# Tuning a minibinder against YybR

The target is the HTH-type transcriptional regulator YybR.

Target sequence: MTKKNETISSVTYNPAVCPVAGTLKIIGGKWKPMILYLVGEGINRFGQLSKSMPEISKHVLTQQLRDLETDGVISREVFAEIPPRVEYTLTEKGRSLLSVTQAMMQWGLANL

Starting binder sequence: MKYTVEELREMGRKSGNPKVKKIADMSLEDLKYMYDGISPDVAKNEEEREVLEYLESVMEALQ

The predicted pose of the binder on its target:
Amino acid sequence: MTKKNETISSVTYNPAVCPVAGTLKIIGGKWKPMILYLVGEGINRFGQLSKSMPEISKHVLTQQLRDLETDGVISREVFAEIPPRVEYTLTEKGRSLLSVTQAMMQWGLANL
Amino acid sequence: MKYTVEELREMGRKSGNPKVKKIADMSLEDLKYMYDGISPDVAKNEEEREVLEYLESVMEALQ
């Protein structure tokens, strides 16, 4: 085990500004990592997402997608039809999170 | 689940909603495609909500 001689005392932990805590605010929870994965795989319409995650209610899925949009992780395109057709896509920010969620998945597969 | 798909088609053909009437005879594949693209939060008026409810009834009848 490597000796930990770093100057830890020079770093004051503040969760309000911690990048890990900030990341978890965006992708934390039961559903958001899976939604990102599915949207990145082209499963990008509400009904498709709902079918891929049968235990999520439609109300909860609606809120999860809204939160991801507000956080700038997915974008929403609305096509003029009756009723409007909606598709989701990952933003560049959202796509950059896929390696993070994949690492979380790999750790979970090995350790849980 | 009260209605069959054919009963729902007949109800759609007689609907006062022009969009429901237009889709009443669409293939089941096309109805599923249309349904999958609707987010519940974009049906803002009664016409659009009626279309969504009709499609939901069709999807339930297919189960």

All structures and binding changes described here are computed predictions, not measurements.

## Design 1: D36Q

Versus the starting binder, our first template, the D36Q variant is probably the weaker binder. Asp36, in binder helix 3, forms backbone hydrogen bonds with target Phe46 and Gly47 and a salt bridge with target Lys51. With glutamine, the binder cannot be placed reliably on the target. Losing the charge and lengthening the side chain may both disturb the fit. The template is unchanged.

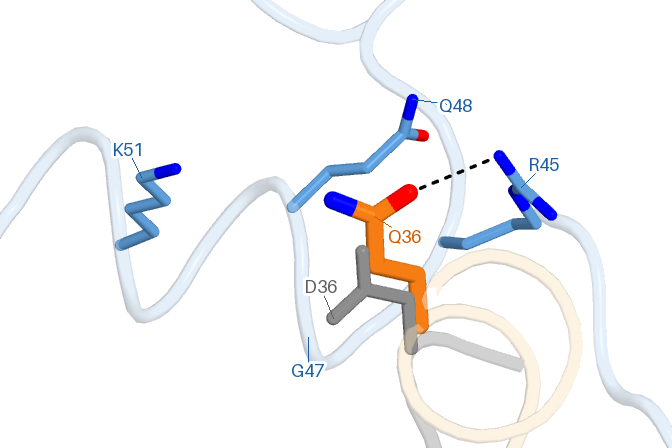
D36Q beside target Arg45, Gly47, Gln48 and Lys51, with the old side chain gray, the new one orange and target residues blue. Dashes in these pictures mark polar contacts in a single prediction; the text counts only contacts that most of the models share.

## Design 2: E48I

With E48I, predicted binding to the target rises. Position 48, in binder helix 4, rests against target Pro83 before and after, and a hydrophobic side chain may suit that ring in this setting. Elsewhere, binder Met34 reaches Pro83 and binder Ser39 hydrogen-bonds to target Arg76, while binder Tyr35 and Asp41 release target Lys58 and Thr62, respectively. This design becomes the template.

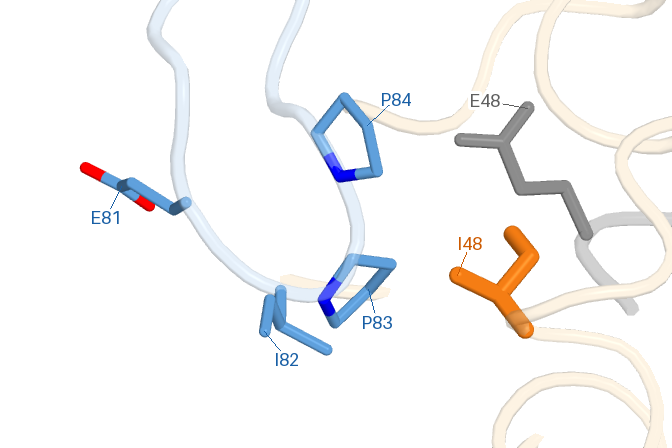
E48I beside target Glu81, Ile82, Pro83 and Pro84.

## Design 3: V42I, K44L and I48E

If V42I, K44L and I48E are made, binding is likely to be far better. In the binder loop, position 42 moves its contact from target Pro84 to Val86. Leu44 grazes target Pro83 and Pro84, where lysine had no lasting contact, and the restored Glu48 lies against target Ile82, Pro83 and Pro84. Binder Asp41 regains target Thr62 and switches its salt bridge from Arg76 to Arg66, while the contacts just gained by binder Met34 and Ser39 disappear.

This new template differs from the start only by V42I and K44L, so the pair is beneficial together, perhaps by offering more nonpolar surface to the target's prolines and valine.

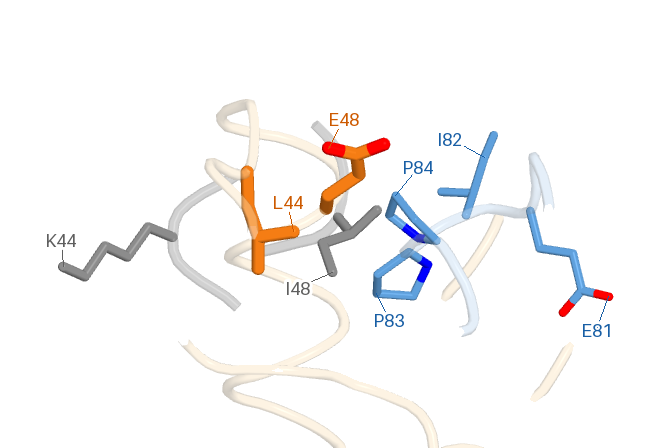
I48E and K44L beside target Glu81, Ile82, Pro83 and Pro84.

## Design 4: D36P

After D36P, the binder likely binds far more loosely. The template's Asp36 nestles against target Arg45, Gly47 and Gln48, with its backbone hydrogen bonds and salt bridge intact. The variant has no dependable binding orientation. Proline lacks both the charge and a backbone NH, and it can distort a helix, any of which could explain the loss. Asp36 stays.

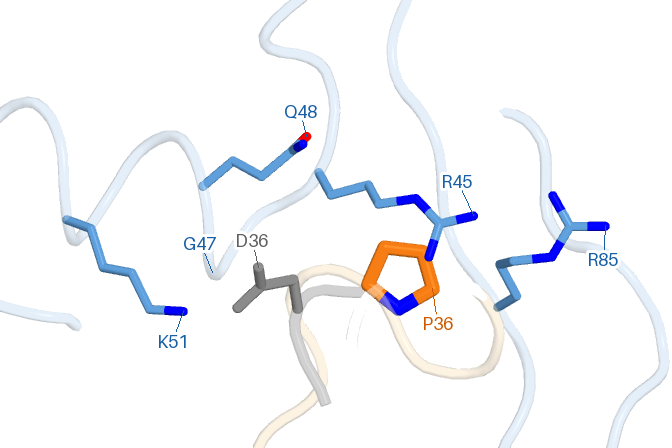
D36P laid onto the template's pose, near target Arg45, Gly47, Gln48 and Lys51.

## Design 5: G37E and E47W

Versus the template, the variant with G37E and E47W is probably much the weaker binder. Gly37, in binder helix 3, shares a backbone hydrogen bond with target Val86, and Glu47, in helix 4, touches target Ile82. The new complex is too uncertain to assign contacts. Glutamate may crowd the closely paired backbones, or tryptophan may be too bulky beside Ile82. Neither mutation is kept.

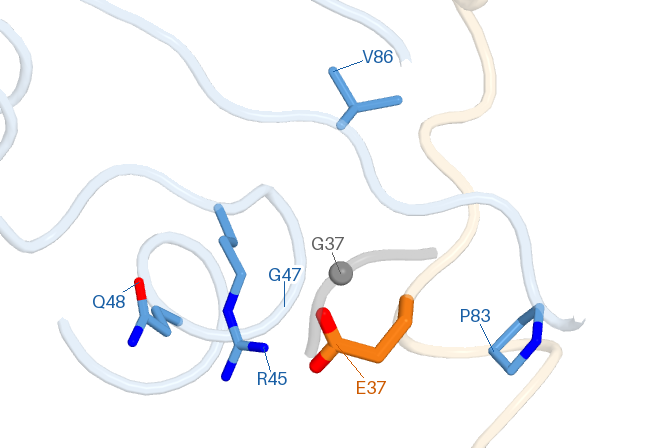
G37E among target Arg45, Gly47, Gln48, Pro83 and Val86.

## Design 6: Y33I, D36G and E48L

With Y33I, D36G and E48L, predicted binding drops sharply. In the template, Tyr33 of helix 3 lies against target Arg45 and hydrogen-bonds to it, Asp36 pairs with target Lys51, and Glu48 covers target Ile82 through Pro84. No convincing arrangement emerges for the variant. Removing an aromatic ring and two carboxylates plausibly weakens several patches at once, though the blame cannot be divided. The template stands.

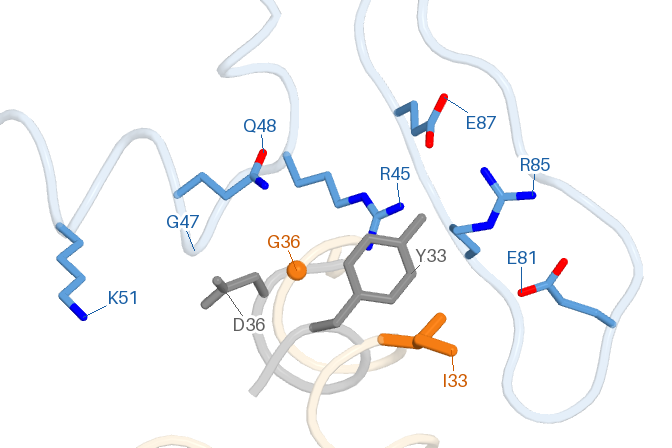
D36G and Y33I near target Arg45, Gly47, Lys51, Arg85 and Glu87.

## Design 7: G37S and D41E

If G37S and D41E are made, binding is likely to be better. Binder Ser37 keeps the backbone hydrogen bond to target Val86 and adds contact with target Arg85. In the binder loop, Asp41 touches target Thr62 and pairs with Arg66, whereas Glu41 forms salt bridges with both Arg66 and Arg76 and a hydrogen bond to target Tyr88. Binder Ser39 also bonds to Tyr88.

The longer acid seems able to span the two arginines, although it approaches the like charge of target Glu69, and binder Ile42 loses its contact with target Val86. Neither mutation is tested alone, and both enter the template.

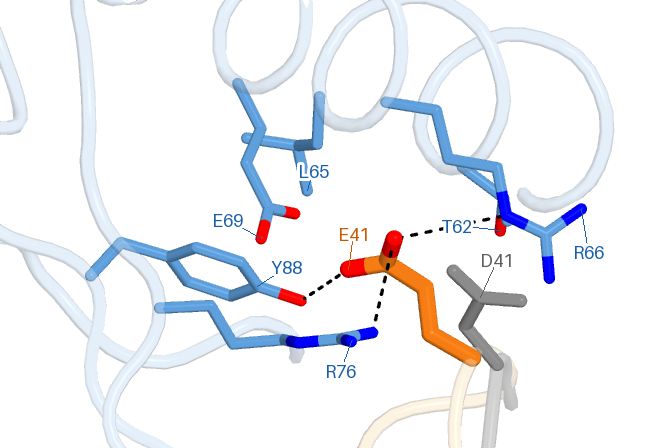
D41E among target Thr62, Arg66, Glu69, Arg76 and Tyr88.

## Design 8: S37D

After S37D, the binder likely binds far more loosely. Binder Ser37 sits against target Arg85 while bonding to the Val86 backbone, but aspartate leaves the binder without a well-defined position. An acid might seem a natural partner for that arginine. A reasonable inference is that this close approach cannot accommodate a larger, charged group that needs water around it. Ser37 stays.

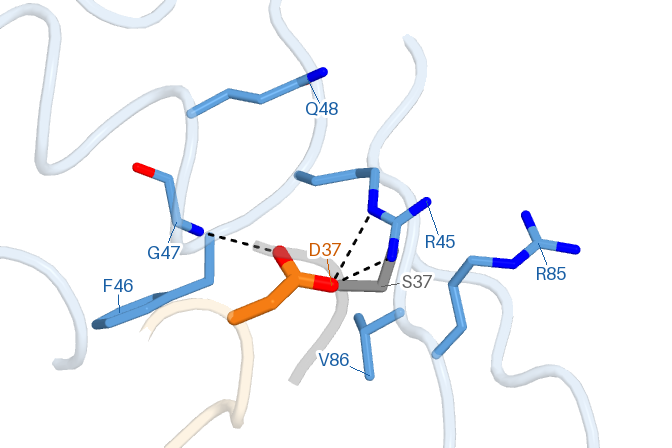
S37D near target Arg45, Phe46, Gly47, Arg85 and Val86.

## Design 9: Y35L, E47Q and E48L

Versus the template, the variant with Y35L, E47Q and E48L is probably a far weaker binder. The template's Tyr35 hydrogen-bonds to target Lys58, its Glu47 brushes target Ile82, and its Glu48 meets target Pro83 and Pro84. The variant's placement is unresolved. Leucine cannot replace the tyrosine hydroxyl, and removing two acids may reduce attraction to a site rich in basic residues. All three mutations are discarded.

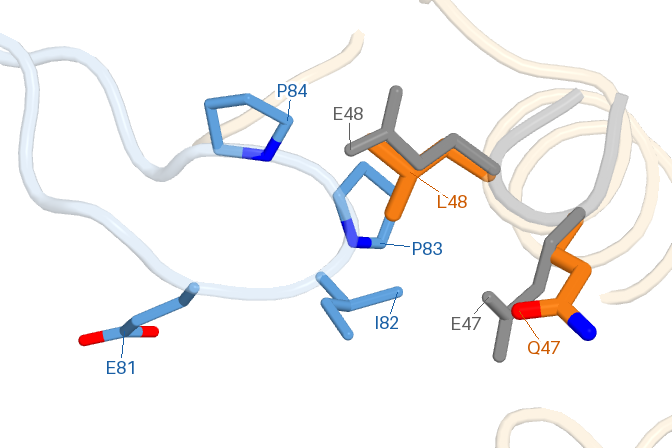
E48L and E47Q laid onto the template's pose, beside target Glu81 through Pro84.

## Design 10: D36G and E41D

With D36G and E41D, modelled binding falls steeply. Binder Gly36 retains only the backbone hydrogen bond to target Gly47, giving up the bond to Phe46, the Lys51 salt bridge and the surrounding packing. Binder Asp41 still pairs with target Arg66 and Arg76 and touches Thr62, but no longer bonds to Tyr88. New contacts from binder Ser37 to target Arg45 and binder Ile42 to target Val86 apparently fail to compensate. The contacts suggest that position 36 is the larger loss, without proving it. The template is retained.

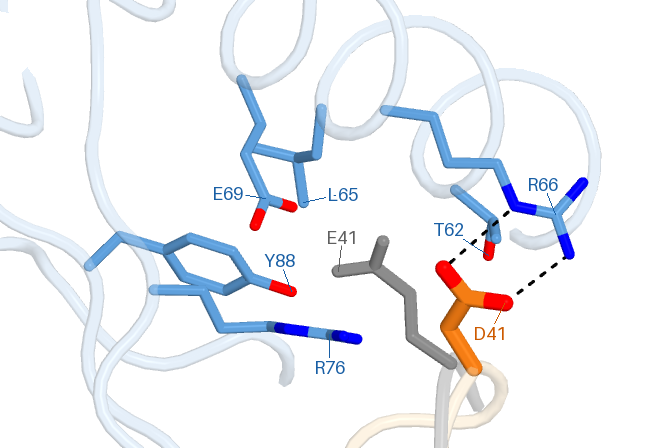
E41D among target Thr62, Arg66, Glu69, Arg76 and Tyr88.

## Design 11: Y33E and E48A

If Y33E and E48A are made, binding is likely to be much poorer. The template's Tyr33 lies against target Arg45 and Arg85 and hydrogen-bonds to target Glu87, while its Glu48 contacts target Pro83 and Pro84. The variant yields no trustworthy complex. Glutamate at 33 removes the ring and could repel Glu87, and alanine at 48 offers the prolines little surface. Neither is carried forward.

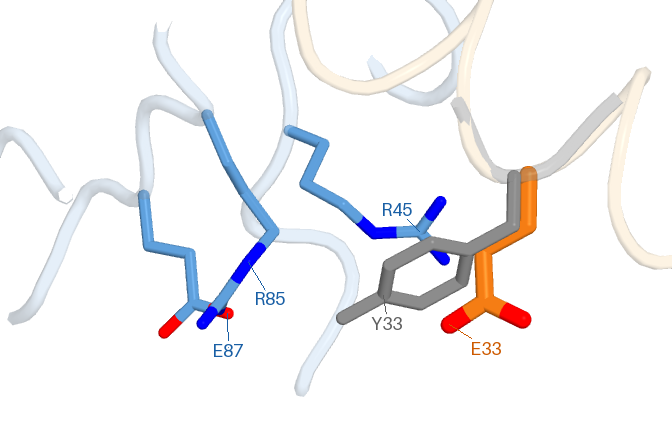
Y33E laid onto the template's pose, beside target Arg45, Arg85 and Glu87.

## Design 12: K19M, I42V and L44A

After K19M, I42V and L44A, the binder likely binds much more loosely. Lys19, in binder helix 2, touches target Ile82 and hydrogen-bonds to its backbone. Binder Ile42 meets target Pro84, and binder Leu44 skims Pro83 and Pro84. How the variant sits is uncertain, but methionine has no side-chain hydrogen-bond donor, and the two smaller residues probably thin the cover over this target loop. The template is unchanged.

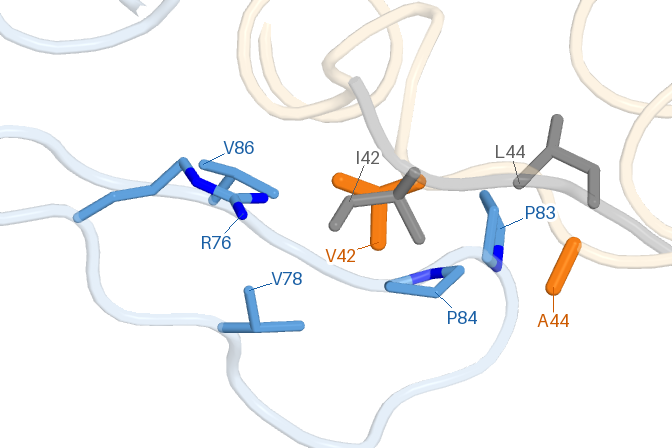
I42V and L44A near target Val78, Pro83, Pro84 and Val86.

## Design 13: D36E, E41D and I42D

Versus the template, the variant with D36E, E41D and I42D probably binds far more weakly. Binder Glu36 keeps the backbone hydrogen bonds but pairs with target Arg45 instead of Lys51. Binder Asp41 holds target Arg66, while Asp42 leaves target Pro84 and takes over the salt bridge to Arg76. Hydrogen bonds to target Tyr88 and Lys58 vanish, as does the backbone bond between binder Tyr33 and target Arg45. Rearranged salt bridges seem a poor substitute for these contacts, and the mutations are dropped.

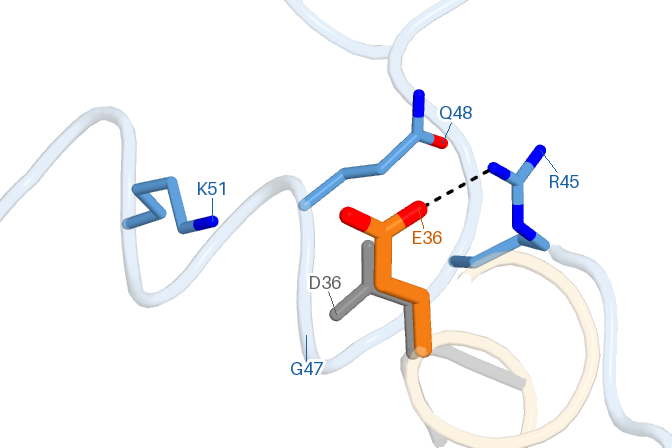
D36E beside target Arg45, Gly47, Gln48 and Lys51.

## Design 14: D36I, S37K and E41Q

With D36I, S37K and E41Q, predicted binding drops greatly. The mutations remove the acids that pair with target Lys51, Arg66 and Arg76, and put a long, positive side chain where serine meets target Arg85. The binder finds no reliable placement, consistent with a loss of charge complementarity. The template stands.

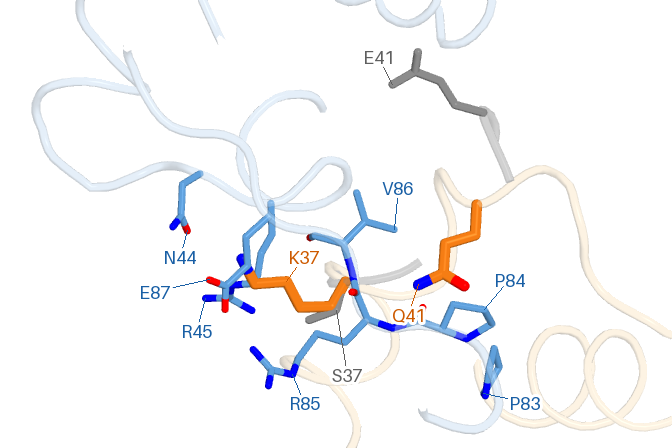
E41Q and S37K laid onto the template's pose, with target Arg45, Pro84, Arg85, Val86 and Glu87.

## Design 15: V51L

If V51L is made, binding is likely to be poorer. Position 51, in binder helix 4, touches target Pro83 with either side chain, and binder Met34 gains a contact with the same proline. These contacts do not explain the decline. Val51 stays.

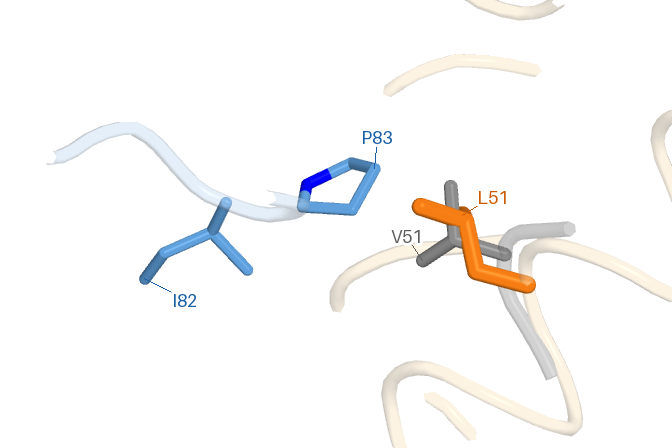
V51L beside target Ile82 and Pro83.

## Design 16: L44F

After L44F, the binder likely binds far more loosely. Binder Leu44 lightly touches target Pro83 and Pro84, whereas Phe44 makes no persistent target contact. Binder Tyr35 also loses its hydrogen bond to target Lys58, although binder Ile42 gains target Val86. The rigid ring may fit the binder loop less well, but these modest shifts hardly account for so large an effect. Leu44 is retained.

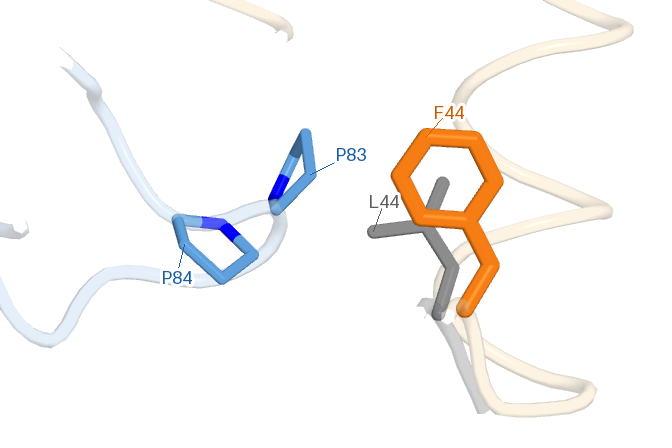
L44F beside target Pro83 and Pro84.

## Design 17: S37N and L44E

Versus the template, the variant with S37N and L44E is probably much the weaker binder. Its orientation on the target is unclear. Asparagine may crowd the spot where binder Ser37 meets target Arg85 and Val86, and glutamate brings a charge to where Leu44 borders the target's nonpolar prolines. Either could be responsible, and neither is kept.

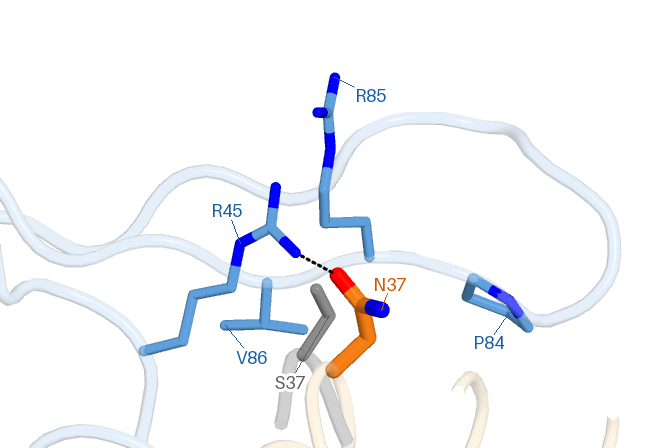
S37N near target Arg45, Pro84, Arg85 and Val86.

## Design 18: I42R

With I42R, computed binding drops. Binder Arg42 still touches target Pro84, and binder Glu41 and Leu44 settle against target Thr62 and Pro83, respectively. However, hydrogen bonds from binder Tyr33, Tyr35 and Ser39 to target Arg45, Lys58 and Tyr88 are lost. A long, positive side chain near target Arg76 may nudge the whole interface. Ile42 stays.

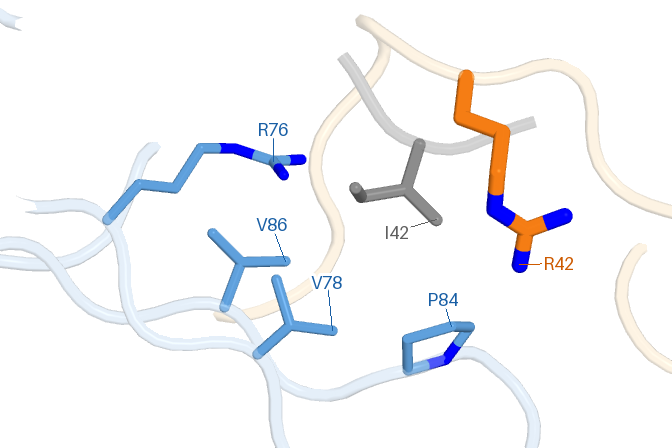
I42R near target Arg76, Val78, Pro84 and Val86.

## The resulting binder

Design 7 is the best overall. It carries G37S, D41E, V42I and K44L, has a confidently modelled interface, and is predicted to bind far better than the start.

Final sequence: MKYTVEELREMGRKSGNPKVKKIADMSLEDLKYMYDSISPEIALNEEEREVLEYLESVMEALQ

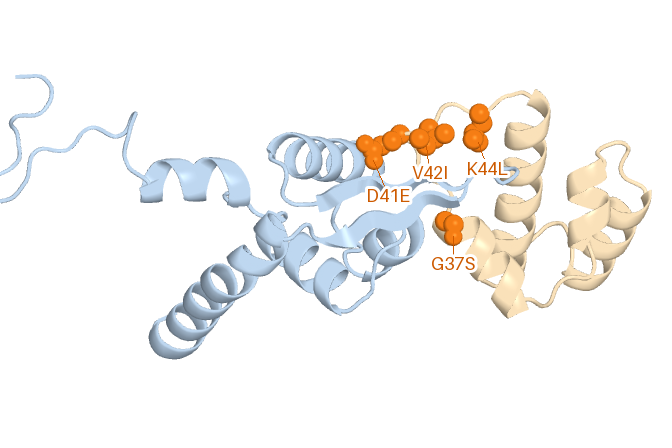
The final complex, with the target pale blue, the binder pale orange and side chains that differ from the start as orange spheres.

## What YybR wants from a binder

The predictions favor a close backbone fit at the end of binder helix 3. Position 36 prefers aspartate, which bonds through its backbone to target Phe46 and Gly47 and pairs with Lys51; every design replacing it fares worse. Position 37, against target Val86, suits a small residue such as serine or glycine. Tyrosines at 33 and 35 supply packing and hydrogen bonds, though neither is tested alone.

In the binder loop, the predictions favor an acid at 41 facing target Arg66 and Arg76, with the best design's glutamate also reaching Tyr88. Around target Ile82, Pro83 and Pro84, they favor aliphatic binder residues, namely Ile42, Leu44 and Val51, alongside the untested Ile38. Binder Lys19 and Glu48 complete this patch, and isoleucine also serves at 48 in the starting background.

The single mutations argue against glutamine or proline at 36, aspartate at 37, arginine at 42, phenylalanine at 44 and leucine at 51. More broadly, the predictions discourage stripping acids from the binder's interface or adding bulk where the existing side chains already fit.